Interviewer: What chemical problem does this site on the DUF7079 domain-containing protein from Pseudomonadaceae pose?

Designer: It mixes acidic and basic side chains with aromatic rings and exposed loop backbone, so a binder must satisfy charges and hydrogen bonds while covering greasy surface. All structures and binding effects here are computed, not measured, and may be mistaken.

Interviewer: The target sequence is: MPGKQALPPPDAARVALWAAFSELFLDTDISADTHRFVARRIIESGLPPETVLQVLWLEVFPALCDNLRVVAGEWAGFNDEWLSERVASIAAGEVNAYAPFALVTVNQVIKAIETQWELCAACLPASYRDLRRPSNQQIKRLGVIGRVTARD

The starting design, a 92-residue minibinder, is: RRRRDRRDRRRRRDLRAGRERRPRIVPFRNVDGREVTFDASSRDSLRRLLESLDREDLRLFRALVEAGAGILRSPESQEHQRWLLDIIDRLL

Here is the predicted structure of the unmutated complex.
């Protein structure tokens, strides 16, 4: 069983990418201008396309999925510092990513974010459109993944 | 670099400006496992739903509202949650 892993301090490019991806999780309509903004932030990140998908599905999605599962989620914007702290806490296994009881399932939110991702990817080079994302199982188990424990 | 940062902050603000919540029709599964759908974006729809629930279902709904509290970071979303909880508590 992989242990918990503390993430290294994020660099500015990763923080900016988290903030851009967070726009896809607001409890409101997501505009084409937002998809273009996210695509620009992806290019500016300089990260490989596979890593960009891992950031979306294994870092931001666990942090913000529940916003689309509650009665009335945040729609005015997420705080960047709070988001960074939440990503780190989930990776460290200090908090669970997903509430056990919610209006909709994690799988339903995965489908919604797939649609938003496809709209962002339409604004990106073709190398982004044939990528395989992390599996549903990988996405749903993230409270455990990413902790590195020295053997006790 | 500073000019790029200011333009990015303004663009994010512009992306968010004028946002309205669209109708968001979601299920509530009551304590008996039956589903009732409602418009989560409408205070009128929320009030009608809450007024139709018995006390046990109101407690379950309240727990769902409270479970989302930690993710709400804006004054707008926090005020809406307080409004929801106030309605529920008056009905209990």
């Amino acid at each position: 069983m992989p242990g918990k892993q503390a993430l290294p301090p994020p660099d500015a490019a990763r923080v900016a990418l988290w903030a851009a991806f967070s726009e896809l999780f607001l409890d409101t309509d997501i505009s084409a201008d937002t998809h273009r903004f996210v695509a620009r932030r992806i290019i500016e990140s300089g990260l490989p396309p596979e890593t960009v998908l891992q950031v979306l599905w294994l870092e931001v999605f666990p942090a913000l999925c529940d916003n689309l599962r509650v009665v009335a989620g945040e729609w005015a914007g997420f705080n960047d510092e709070w988001l960074s702290e939440r990503v780190a806490s989930i990776a460290a296994g200090e908090v669970n990513a997903y509430a056990p009881f919610a209006l909709v399932t994690v799988n339903q939110v995965i489908k919604a974010i797939e649609t938003q991702w496809e709209l962002c990817a339409a604004c990106l080079p073709a190398s982004y459109r044939d990528l395989r994302r992390p599996s549903n199982q990988q996405i749903k188990r993230l409270g455990v993944i990413g902790r590195v424990t020295a053997r006790d | 670099r500073r000019r790029r940062d200011r333009r990015d902050r303004r663009r994010r603000r512009d992306l968010r400006a004028g946002r309205e919540r669209r109708p968001r029709i979601v299920p509530f599964r009551n304590v008996d496992g039956r589903e009732v759908t409602f418009d989560a974006s409408s205070r009128d729809s929320l009030r009608r739903l809450l007024e139709s629930l018995d006390r046990e279902d109101l407690r379950l709904f309240r727990a769902l509202v409270e479970a989302g509290a930690g993710i709400l970071r804006s004054p707008e979303s926090q005020e809406h949650q307080r409004w929801l909880l106030d309605i529920i508590d008056r009905l209990l």

What does the binder's Leu46Tyr + Leu84Gly do?

Designer: Predicted affinity holds steady, so the start remains the best design so far. Both leucines, in helices 2 and 4, only graze target Val71. Tyr46 packs against it while Gly84 loses touch, so the effects may cancel or both be small.

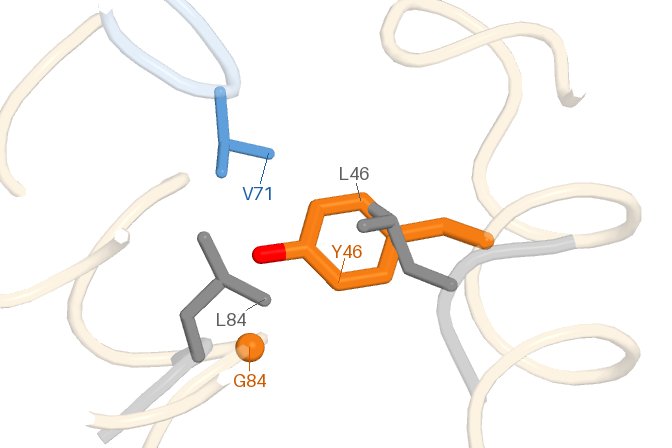
Leu46Tyr + Leu84Gly near target Val71, with old side chains gray, new ones orange and target residues blue. In every panel, a dashed line is a polar contact in that particular model; the text counts only contacts that most of the models share.

Interviewer: And Arg73Asn?

Designer: Predicted affinity rises, and this becomes the best design so far. The loop residue keeps its backbone hydrogen bond to target Glu74 and its packing on Trp82, adding contact with Phe78 and a hydrogen bond to the Asn79 backbone. A short amide probably suits that backbone better than a long cation.

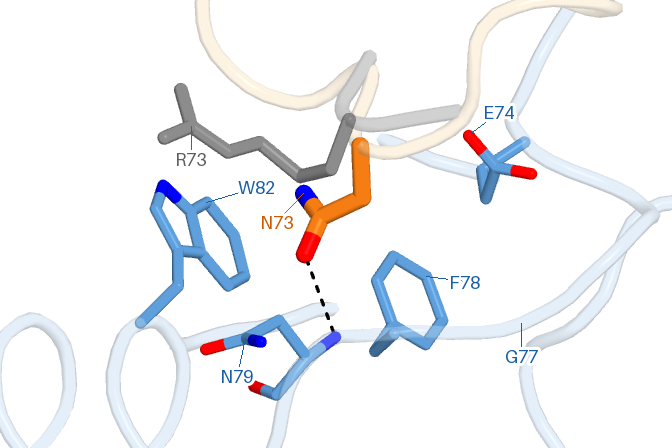
Arg73Asn with target Glu74, Gly77, Phe78, Asn79 and Trp82.

Interviewer: What about Arg11Glu + Arg21Pro + Ala40Pro + Ile71Phe?

Designer: Predicted affinity rises again, and all four carry forward. Glu11, in helix 1, forms a salt bridge with target Arg40, while Phe71, in helix 3, extends isoleucine's contacts to target Arg86. Among the loop residues, Pro40 packs on target Val71, and Pro21 keeps target Trp75 but gives up a salt bridge to Asp27. No single replacement can take the credit.

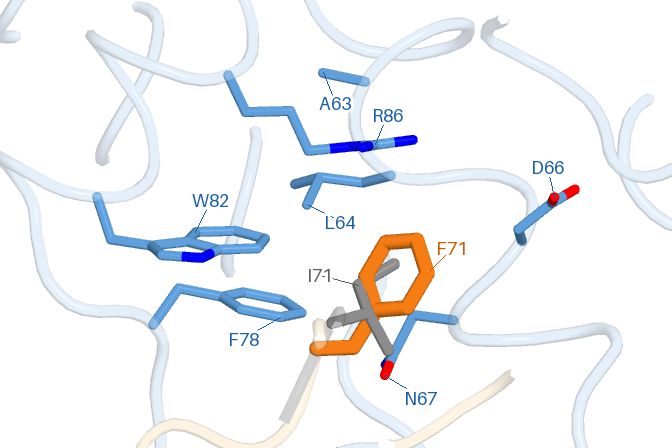
Ile71Phe with target Leu64, Asp66, Asn67, Phe78, Trp82 and Arg86.

Interviewer: Ala63Arg?

Designer: Predicted affinity is essentially unchanged, so alanine stays. It has no steady target contact from helix 3, and even arginine only brushes target Phe101.

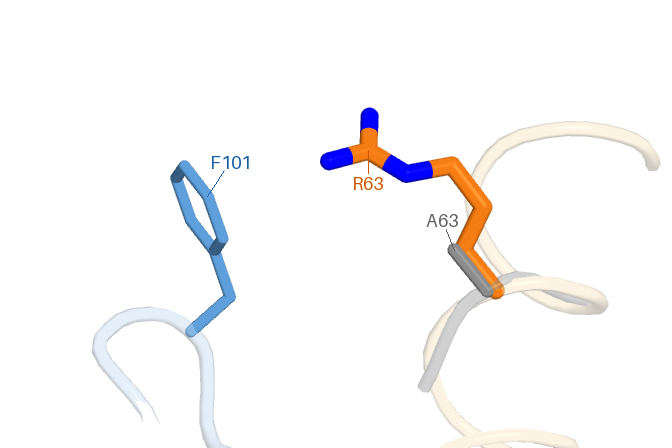
Ala63Arg beside target Phe101.

Interviewer: How does Glu11Gln + Arg19Lys fare?

Designer: It leaves predicted affinity level and is not kept. Gln11 still packs on target Phe37 and swaps the Arg40 salt bridge for a hydrogen bond. Lys19, in a loop, preserves the bridge to target Glu23. Similar chemistry seems to suffice.

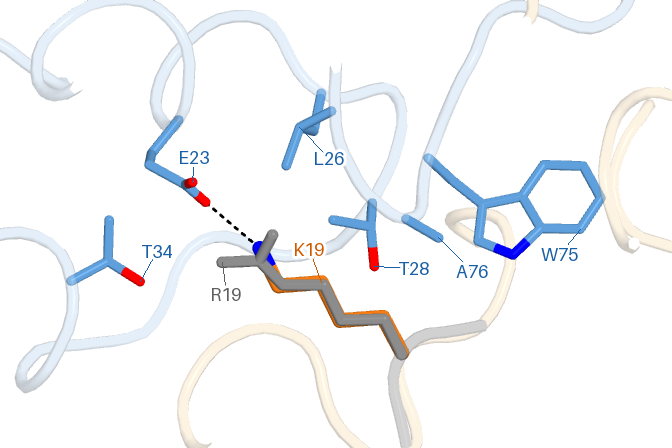
Arg19Lys with target Glu23, Leu26 and Thr28.

Interviewer: Next is Arg22Lys + Gly70Pro.

Designer: Predicted affinity rises, making this the best design so far. Lys22 keeps the loop's backbone hydrogen bond with target Asp27 but loses contact with Asp29. Pro70 retains glycine's backbone bond to target Trp82. These contacts don't explain the gain, though proline may stiffen this part of helix 3.

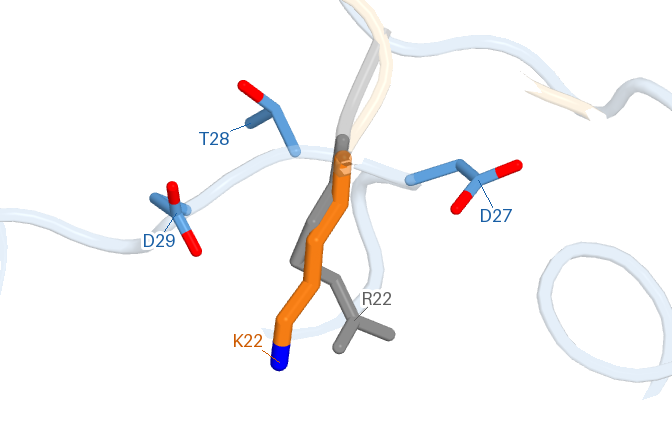
Arg22Lys with target Asp27, Thr28 and Asp29.

Interviewer: Arg4Tyr + Asp8Tyr + Ala67Tyr + Phe71Asn?

Designer: Predicted affinity falls, so the mutant is dropped. In helix 1, Tyr4 loosens contact with target Glu44, and Tyr8 trades salt bridges with target Arg40 and Arg41 for packing. Tyr67 reaches target Ala99, but Asn71 keeps only target Trp82 from phenylalanine's broad patch. The lost bridges and lost ring are both plausible causes.

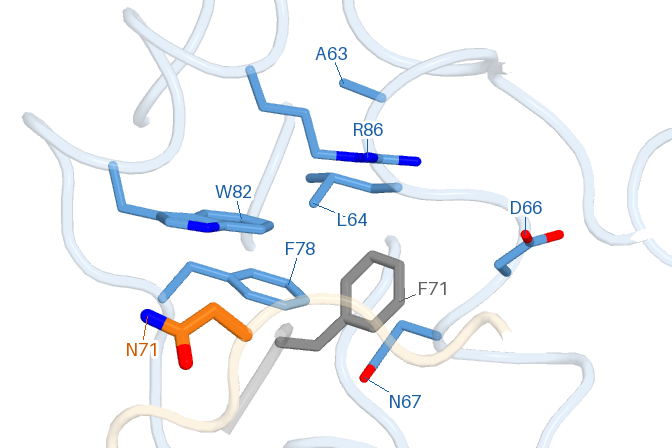
Phe71Asn with target Leu64, Asn67, Phe78, Trp82 and Arg86.

Interviewer: Pro70Ile + Phe71Ile + Ser74Ile + Leu84Val?

Designer: Predicted affinity falls sharply, and no reliable binding arrangement emerges. Isoleucine removes the ring at 71 and the hydroxyl with which the binder's Ser74 bonds to target Glu74. Those losses may matter, but the new contacts are unknown.

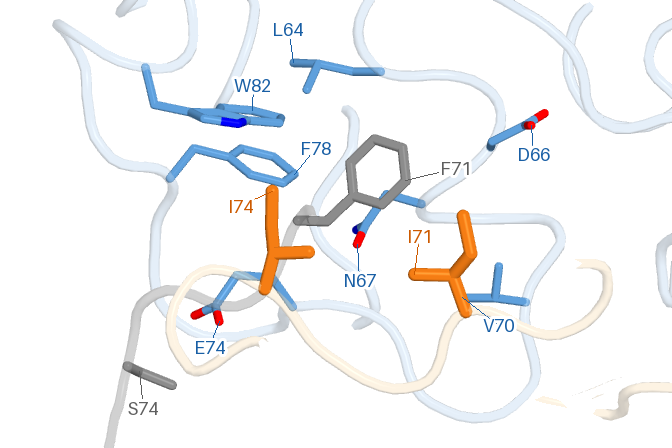
Phe71Ile + Ser74Ile laid onto the earlier design's pose, with target Glu74, Phe78 and Trp82.

Interviewer: What happens with Arg24Glu + Ala67Leu?

Designer: There is no clear change in predicted affinity, and neither stays. Glu24 loses the loop's salt bridge to target Asp27, while Leu67 packs from helix 3 against target Val70, Ala99 and Ala102. The packing may offset the lost bridge.

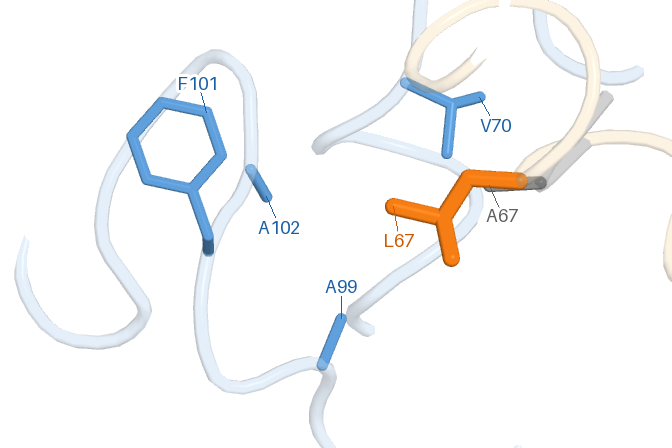
Ala67Leu with target Val70, Ala99, Phe101 and Ala102.

Interviewer: And Phe71Lys alone?

Designer: Predicted affinity falls steeply. Lysine still touches target Asn67, Phe78 and Trp82 but loses Leu64, Asp66 and Arg86. With only one replacement, the cost traces to this position: a flexible, charged chain apparently cannot cover the patch as a flat ring does.

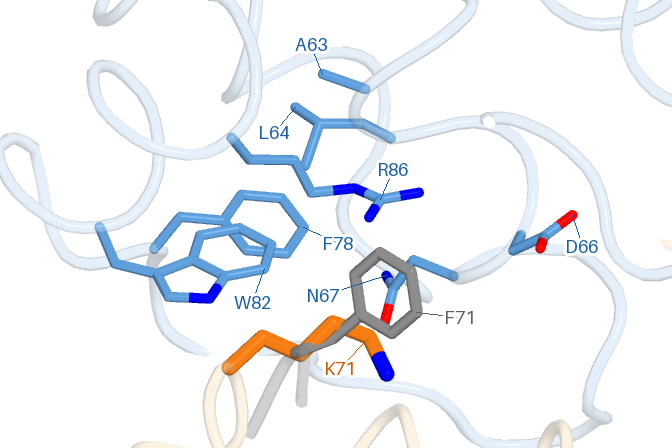
Phe71Lys with target Leu64, Asp66, Asn67, Phe78, Trp82 and Arg86.

Interviewer: Phe61Gly + Asn73Tyr?

Designer: This pair makes predicted affinity fall. Gly61 loses the packing on target Val71 and may weaken helix 3. Tyr73 still contacts target Phe78 and Asn79 but lacks the hydrogen bond that Asn73 makes to the target's Gly77 backbone in the best design so far. Either could be responsible.

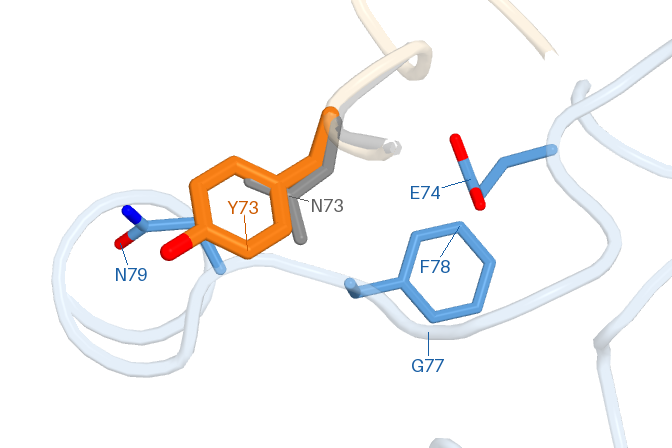
Asn73Tyr with target Glu74, Gly77, Phe78 and Asn79.

Interviewer: Arg7Ile + Glu11Phe + Phe61Lys + Glu76Lys?

Designer: Predicted affinity falls a long way, and the binder shifts position. Ile7 and Phe11 lose steady contact, including salt bridges to target Glu44 and Arg40, and Lys76 in helix 4 leaves target Trp75. Lys61 finds target Asp27, which apparently cannot compensate.

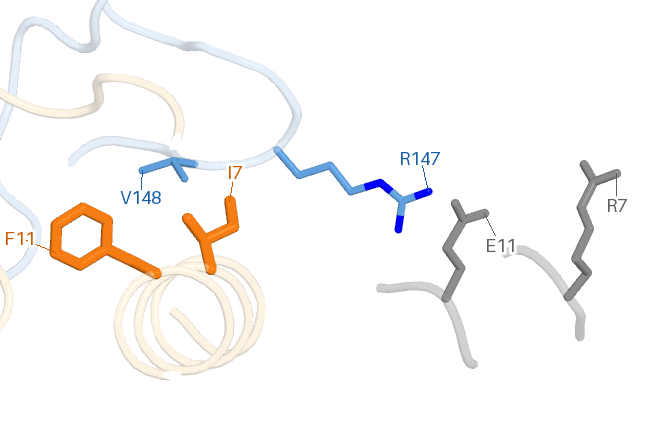
Glu11Phe + Arg7Ile, with the old binder laid onto the new pose, near target Arg147 and Val148.

Interviewer: Glu11Leu + Phe28Leu + Asn73Tyr + Glu76Met?

Designer: The fall in predicted affinity is large, and the binder's placement is uncertain. Phe28, in strand 1, had only grazed target Leu103. The other replacements remove polar groups, including those bonding to target Arg40 and Gly77, which may contribute.

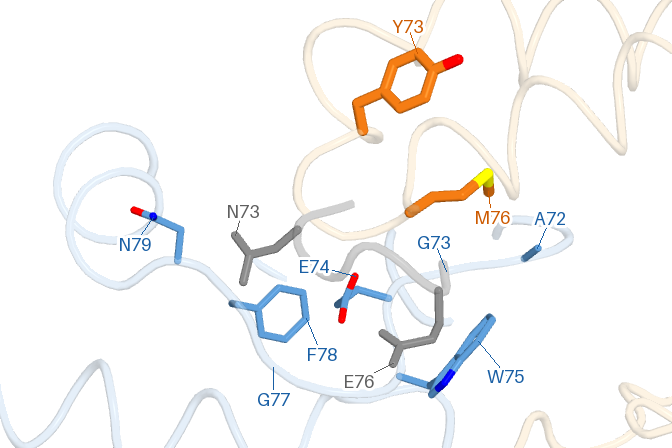
Asn73Tyr + Glu76Met laid onto the earlier design's pose, with target Trp75, Gly77, Phe78 and Asn79.

Interviewer: Leu15Tyr + Arg16Met + Arg19Leu + Ser74Pro?

Designer: Predicted affinity falls heavily, again without a trustworthy complex. Both arginines had salt bridges to target Glu23, which neutral chains cannot make, and proline lacks serine's hydrogen-bond donors for target Glu74. Tyrosine might also crowd target Phe37, where helix 1's Leu15 rested.

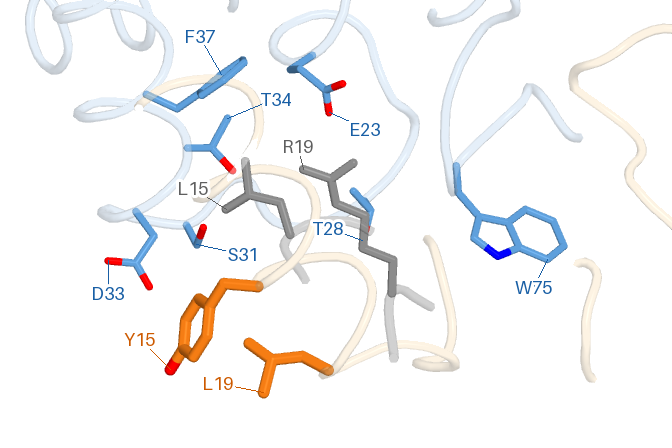
Arg19Leu + Leu15Tyr laid onto the earlier design's pose, with target Glu23, Thr28, Thr34 and Phe37.

Interviewer: What of Leu72Gly + Asn73Lys?

Designer: Here predicted affinity falls markedly. Gly72 gives up most of leucine's packing on target Gly73 and Glu74. Lys73 touches target Trp82 but loses Gly77, Phe78 and Asn79. The backbone bond to target Glu74 survives, so it seems insufficient without the side-chain fit.

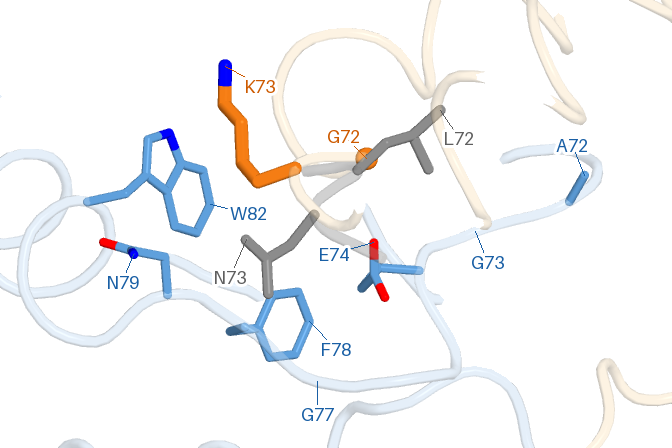
Asn73Lys + Leu72Gly with target Gly73, Glu74, Gly77, Phe78 and Trp82.

Interviewer: Asp8Tyr + Arg16Lys + Glu20Asp + Leu64Arg?

Designer: Predicted affinity falls. Tyr8 hydrogen-bonds to target Arg41 but forfeits both salt bridges, and Lys16 loses target Glu23 and the Phe78 backbone. Asp20 keeps its backbone bond to target Thr28, while Arg64 moves from target Ala102 and Leu103 to Phe101. The missing charge pairs are a likely factor.

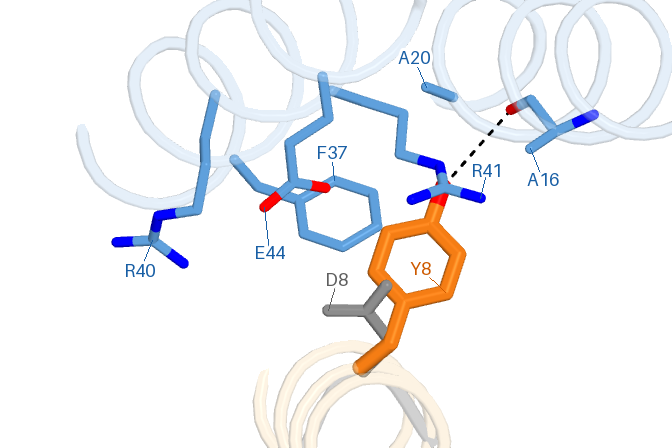
Asp8Tyr with target Phe37, Arg40, Arg41 and Glu44.

Interviewer: Arg7Asp + Leu64Asn + Phe71Lys + Asn73Gln?

Designer: A steep fall in predicted affinity follows. Asp7 loses the bridge to target Glu44, Asn64 leaves target Ala102, and Gln73 misses the target's Gly77 backbone. Lys71 sits near the like charge of target Arg86 and, given its effect alone, could explain much of the loss.

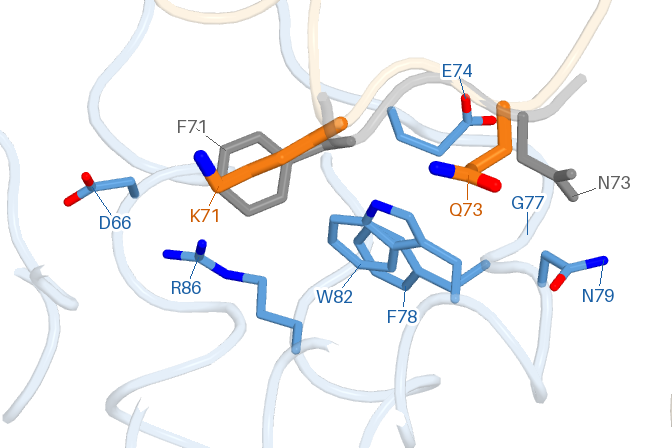
Phe71Lys + Asn73Gln with target Asp66, Gly77, Phe78, Trp82 and Arg86.

Interviewer: And Leu64Val?

Designer: Predicted affinity barely moves, so leucine stays. Valine keeps target Ala102 and Leu103 and adds Val70, Val71 and Phe101, while the binder's Val26 loses target Leu103. Touching more residues need not improve predicted binding.

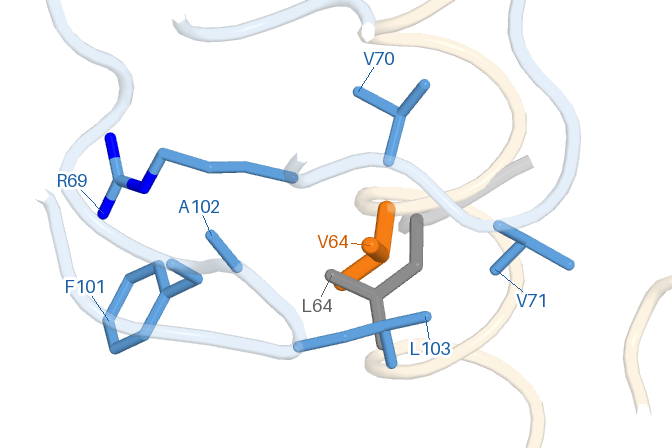
Leu64Val with target Val70, Val71, Phe101, Ala102 and Leu103.

Interviewer: Which design is best overall?

Designer: The one carrying Arg11Glu + Arg21Pro + Arg22Lys + Ala40Pro + Gly70Pro + Ile71Phe + Arg73Asn. Its predicted affinity is far above the start's, with a confidently modelled interface. Its sequence is: RRRRDRRDRRERRDLRAGREPKPRIVPFRNVDGREVTFDPSSRDSLRRLLESLDREDLRLFRALVEAGAPFLNSPESQEHQRWLLDIIDRLL

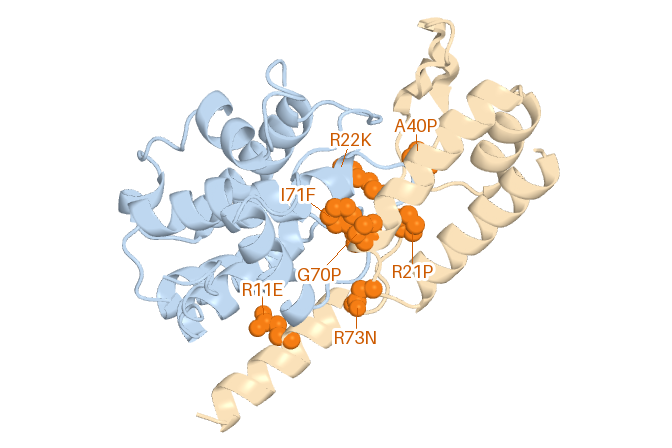
The whole final complex, with the target pale blue, the binder pale orange and side chains that differ from the start as orange spheres.

Interviewer: What does this target want from a binder?

Designer: The predictions most clearly favor phenylalanine at binder position 71, against target Phe78 and Trp82, and a short amide at 73, bonding to the target's loop backbone.

Evidence from combined replacements also favors Leu72 and Ser74 beside target Glu74, and nonpolar packing from Phe61 on target Val71 and from leucine or valine at 64 on target Leu103. Around helix 1, it favors matched partners: Arg7 for target Glu44, Asp8 and a glutamate or glutamine at 11 for target Arg40, and Arg16 and a cation at 19 for target Glu23.

They argue against lysine at 71 and, less directly, against glycine at packing positions, longer side chains at 73, and trading paired charges for greasy bulk.